Side-chain replacements in a minibinder against a universal stress protein

The target was a universal stress protein from an Acidobacteriota bacterium.

Target sequence: MAVFQKILCPVDFSKTSGHAFVYAAAIAQQFEAELILLHVMEDVPLFTAYSGLPAMDVPPEVEKSARKDLERLAASVGAGKAKVQTVIVRGKSHEAVLKYATEHNVDLIVIGKHGRSQLDYWLFGSVTERVIRRAACPVVVVPGPAEAKEAHPARK

Starting binder sequence: SERETRKLIRQYRRFAEGGIREIRRTGLKFVFKYTEVYLKRKIKKHRRHPLIKRELKKMLRAVYRAWEAVEAQ

All structures and effects on binding described here were computed with a model, and none was measured.

Step 1. The replacement F15W enlarged a ring in the binder's first helix that had rested against target F47, T48 and S51. The variant came out behind the starting sequence in the prediction and was dropped. Tryptophan instead touched target L53 and P54 and hydrogen-bonded to the backbone of G52, while the binder shifted and its Q11 and Y12 lost hold of target L53. The larger ring probably did not fit where phenylalanine had sat.

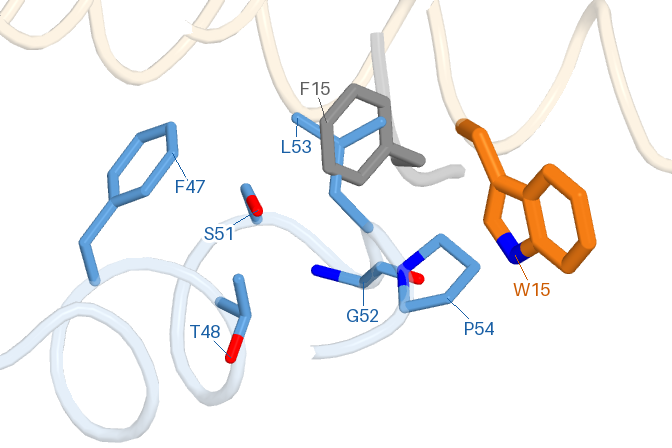
Binder F15W, with the old side chain in gray, the new one in orange, and target F47, T48, S51, G52, L53 and P54 in blue. The close-ups each come from a single predicted structure, whose polar contacts are dashed; the description keeps to bonds found in a majority of the models.

Step 2. L28S put a small polar residue in a binder loop, where leucine had leaned on target D12. Predicted binding was essentially unchanged, and leucine stayed. Serine found no lasting partner, which suggested that the contact between a hydrophobic side chain and a charged aspartate had been worth little.

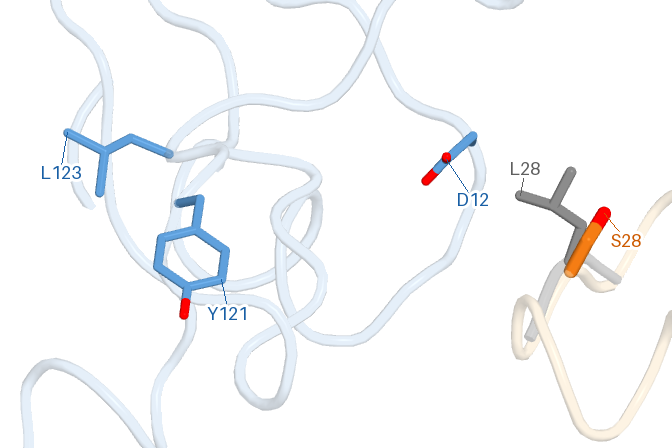
Binder L28S with target D12, Y121 and L123.

Step 3. In the binder's second helix, K33Y replaced a lysine that lay against V62 and S65 of a target helix. It was predicted to weaken binding and was set aside. Tyrosine kept both contacts, reached target A66 and hydrogen-bonded to D69, so the contacts alone did not explain the result. The loss of a flexible, positive side chain near target E61 and D69 may have mattered.

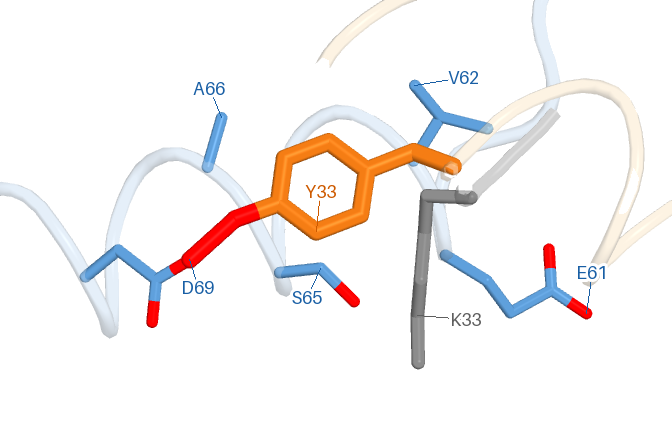
Binder K33Y with target E61, V62, S65, A66 and D69.

Step 4. F30D exchanged a ring for a short acid in the second helix, where phenylalanine had touched target M41, E42, P45, V58 and V62. This design came out ahead in the prediction and became the parent sequence. Aspartate kept the contact with target V62 and formed a hydrogen bond to H39 on a target strand. Elsewhere, the backbone of binder G27 bonded to target R116, and binder Y34 reached target F47. A specific polar bond, perhaps with better seating of the neighbours, apparently outweighed the lost packing.

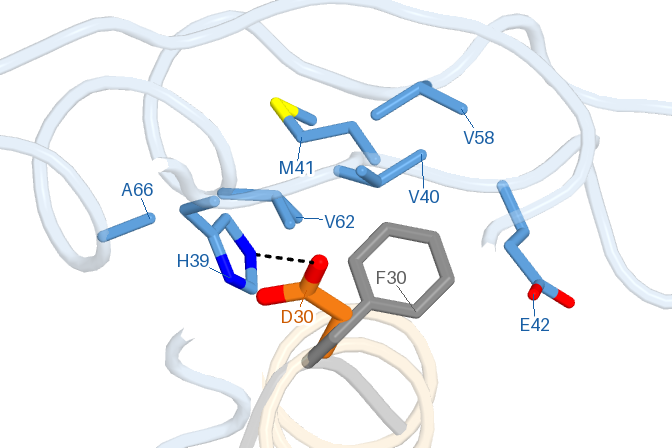
Binder F30D with target H39, M41, E42, V58 and V62.

Step 5. R14A shortened an arginine in the first helix that had touched target S51 and hydrogen-bonded to its backbone. The prediction placed it about level with the parent sequence, which was retained. Alanine still touched S51, but the hydrogen bond disappeared, as did the one from binder G27 to target R116. Neither bond seemed essential.

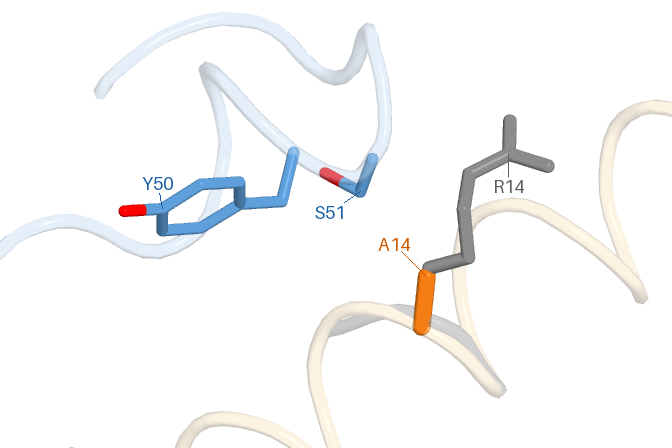
Binder R14A with target Y50 and S51.

Step 6. Y34F removed the hydroxyl from a tyrosine in the second helix, which had sat among target P45, F47, M56, V58 and P59 and hydrogen-bonded to the backbone of M56. The replacement was predicted to strengthen binding and joined F30D in the parent sequence. Phenylalanine gave up the bond but kept the packing and extended it to target V44 and T48. Binder F15 also reached target M56, and binder Q11 settled against target G52. This largely nonpolar patch probably suited a ring with no polar group to accommodate.

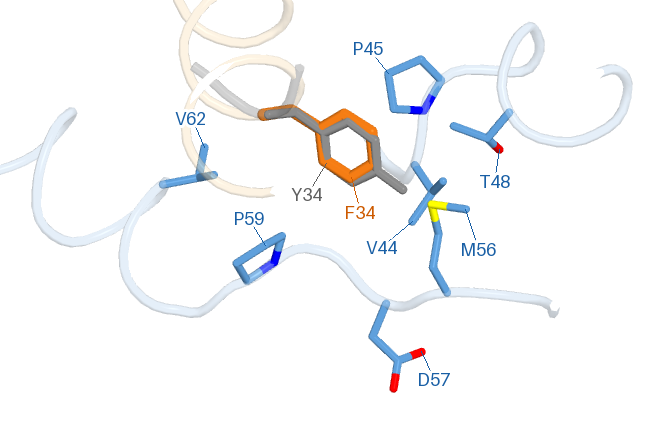
Binder Y34F with target V44, P45, T48, M56 and P59.

Step 7. E22Y introduced an aromatic ring in the first helix, where glutamate had rested on target F47. The variant fell behind the parent sequence in the prediction and was discarded. Tyrosine touched F47 too but gained no other partner, and the contacts of binder Q11 and F15 acquired in step 6 were lost. The ring may have disturbed the seating of the helix.

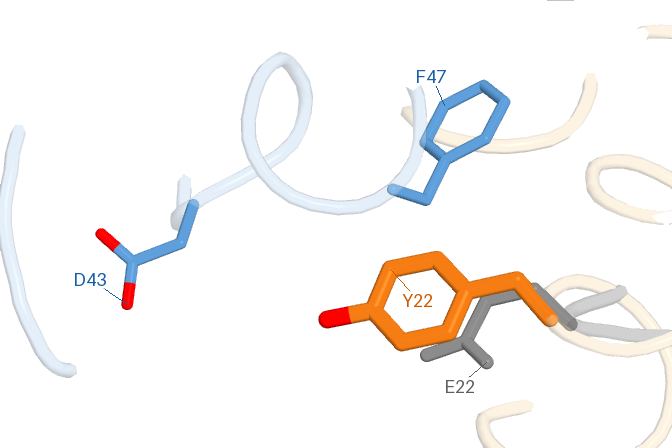
Binder E22Y with target D43 and F47.

Step 8. In the binder's third helix, E71N neutralized a glutamate that had only grazed target K15 and R116. Predicted binding hardly moved, and the parent sequence stood. Asparagine kept a faint contact with target K15, so the position probably lay too far out for its charge to count.

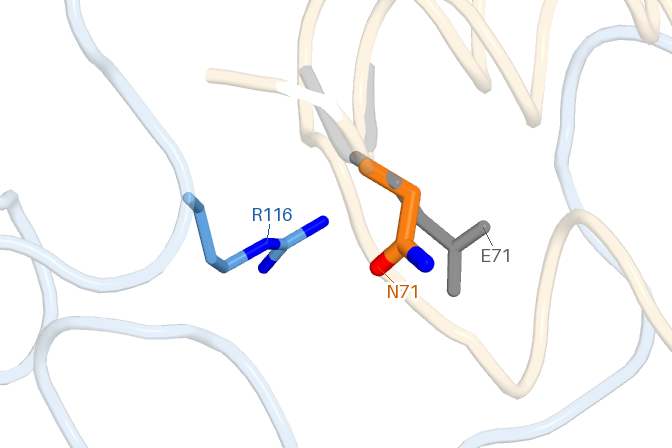
Binder E71N with target R116.

Step 9. E22A trimmed the binder glutamate lying on target F47 to a methyl group. Weaker binding was predicted, and glutamate was kept. Alanine touched target Y50 instead, while binder Q11 lost its hydrogen bond to target G52 and its packing on G52 and L53. Since both tyrosine and alanine cost Q11 contacts, glutamate may have helped hold the first helix in place.

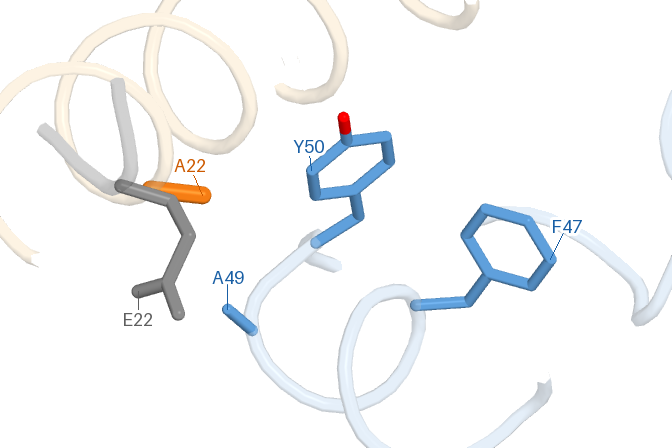
Binder E22A with target F47, A49 and Y50.

Step 10. F15L substituted a smaller, aliphatic side chain for the binder ring that now touched target F47, T48, L53 and M56. It came out far behind in the prediction and was not kept. Of those partners leucine held only L53, and binder Q11 and Y12 lost contacts with target G52 and L53, respectively. Hydrophobicity alone seemed insufficient without the breadth of a ring to span the patch.

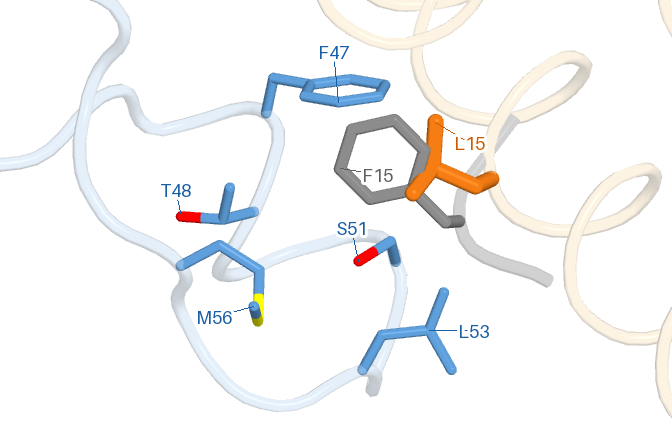
Binder F15L with target F47, T48, S51, L53 and M56.

Step 11. At the start of the second helix, K29L replaced a lysine that had formed a salt bridge with target D69. This was predicted to weaken binding greatly, and lysine remained. Leucine lay against D69 but could not pair with its charge. The likely cost was twofold: a lost salt bridge, and a nonpolar group beside a carboxylate that favored water or a polar partner.

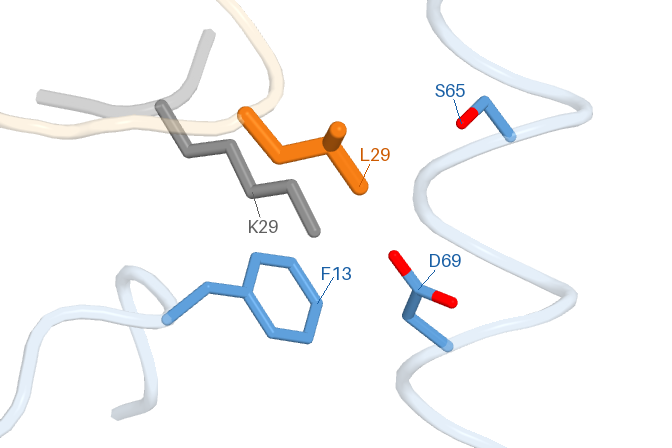
Binder K29L with target F13, S65 and D69.

Step 12. F15Y added a hydroxyl to the binder ring lodged among target F47, T48, L53 and M56. The prediction put the variant behind the parent sequence, and it was dropped. Tyrosine kept most of those partners but exchanged target M56 for S51, and binder Q11 no longer packed against target G52. The hydroxyl may have nudged the ring toward more polar surroundings, in keeping with a site sensitive to exact shape.

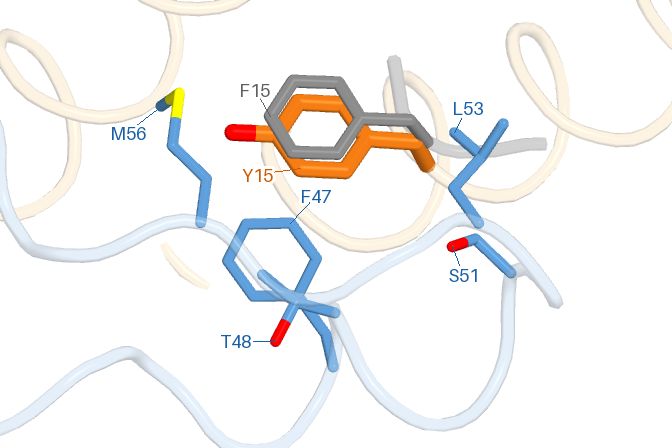
Binder F15Y with target F47, T48, S51, L53 and M56.

Step 13. K29R put a different basic residue in place of the binder lysine paired with target D69. The two came out about even in the prediction, so the parent sequence was unchanged. Arginine preserved the salt bridge, touched target F13 and hydrogen-bonded to target S65. The positive charge appeared to be what counted, with the extra contacts adding little.

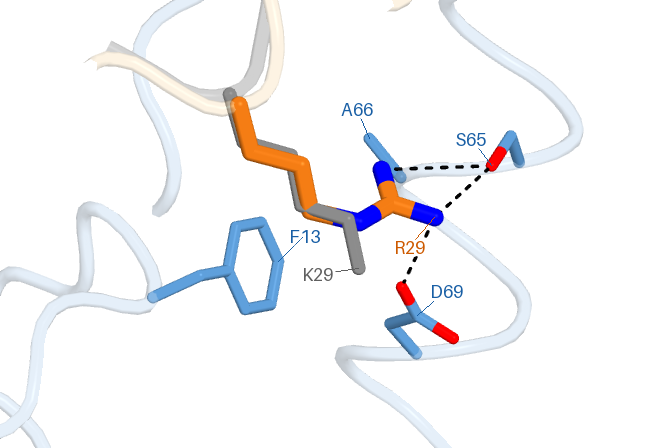
Binder K29R with target F13, S65, A66 and D69.

Step 14. Y38I placed a branched aliphatic residue in the second helix, where tyrosine had touched target L53 and M56. Stronger binding was predicted, and the replacement was carried forward with F30D/Y34F. Isoleucine kept target M56 and traded L53 for P59, both of its partners now being shared with binder F34. A compact nonpolar side chain probably completed that cluster better than the long phenol had.

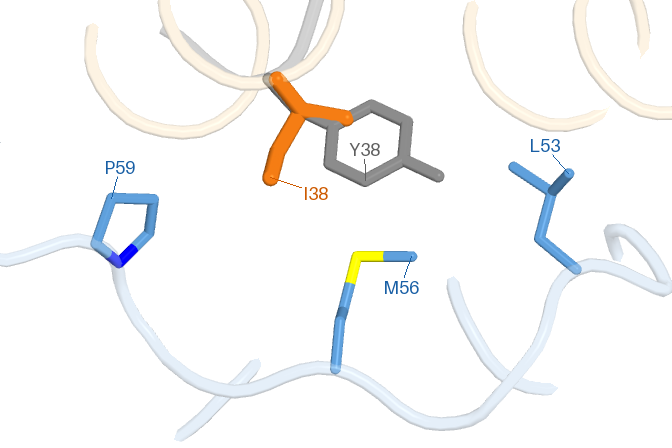
Binder Y38I with target L53, M56 and P59.

Step 15. V31A shortened a valine in the second helix that had just brushed target F47. The design came out behind the new parent sequence in the prediction and was set aside. Alanine had no persistent target contact, binder D30 lost target V62, and binder F34 lost target V44. Valine may therefore have acted indirectly, by supporting its neighbours.

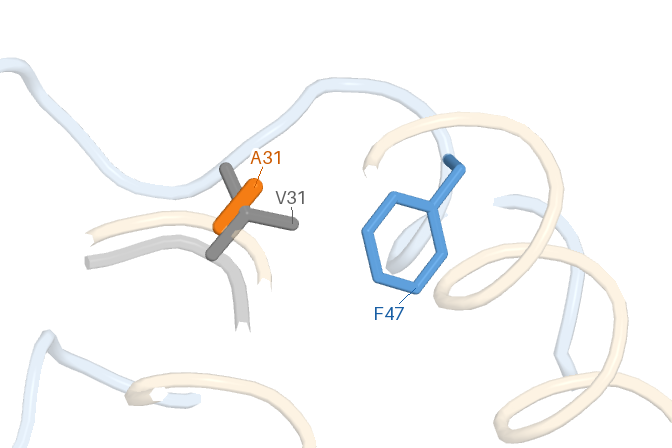
Binder V31A with target F47.

Step 16. K29D reversed the charge of the binder lysine that lay against target D69 and formed a salt bridge with it. The reversal was predicted to weaken binding and was not adopted. Aspartate sat close to the like charge of D69, although it also touched target F13 and formed a salt bridge with target R116, which binder W67 now reached. These new contacts may have partly offset the lost pairing, a compensation that leucine had lacked.

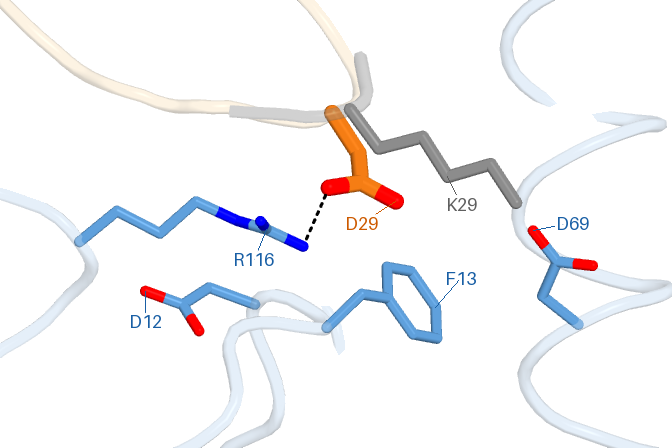
Binder K29D with target D12, F13, D69 and R116.

Step 17. K33G removed the binder side chain that had rested on target V62 and S65. In the prediction it fell behind the parent sequence, which kept its lysine. Glycine made only a glancing contact with V62. Lost packing and glycine's poor helix propensity could both have contributed, as could the loss of positive charge shared with K33Y.

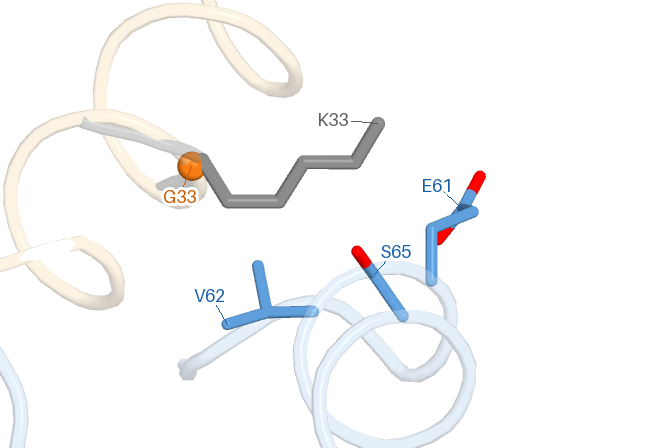
Binder K33G with target E61, V62 and S65.

Step 18. G18F added a ring in the first helix, where glycine had scarcely touched target F47. Binding was predicted to weaken sharply, and glycine was retained. The new ring met target F47 and Y50, but binder Q11, F15 and L28 lost packing with target G52, T48 and D12, respectively. It probably acted as a wedge where the absence of a side chain had allowed a close approach.

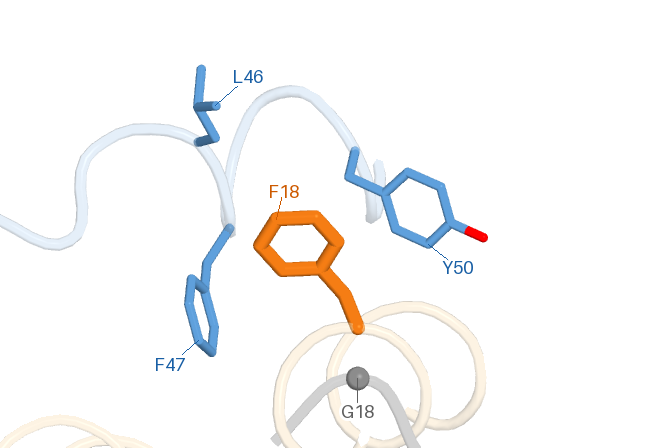
Binder G18F with target L46, F47 and Y50.

The best design carried F30D/Y34F/Y38I. It came out far ahead of the starting sequence in the prediction, and its interface was modelled with confidence.

Final binder sequence: SERETRKLIRQYRRFAEGGIREIRRTGLKDVFKFTEVILKRKIKKHRRHPLIKRELKKMLRAVYRAWEAVEAQ

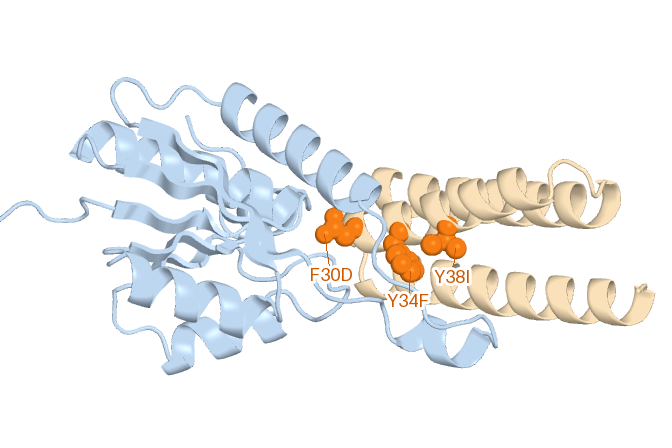
The final complex, with the target in pale blue, the binder in pale orange and the side chains changed by F30D/Y34F/Y38I as orange spheres.

Overall, the predictions favored closely fitted nonpolar side chains against the target stretch from V44 to P59: phenylalanine at binder positions 15 and 34, and isoleucine at 38. Tyrosine did less well at all three, even where it made a hydrogen bond, and position 15 tolerated neither tryptophan nor leucine. Beside this core, they favored polar partners, namely aspartate at binder position 30 facing target H39, lysine or arginine at 29 facing target D69, and lysine at 33 along target V62 and S65.

The predictions argued most strongly against a bulky ring at binder G18 and against leucine at 15 or 29. They also favored keeping binder E22 and V31, whose replacements cost contacts elsewhere, while binder positions 14, 28 and 71 were indifferent to the one replacement tried at each. Additional contacts were no reliable guide to predicted binding, which seemed to depend more on matching the local polarity and charge while leaving neighbouring side chains seated.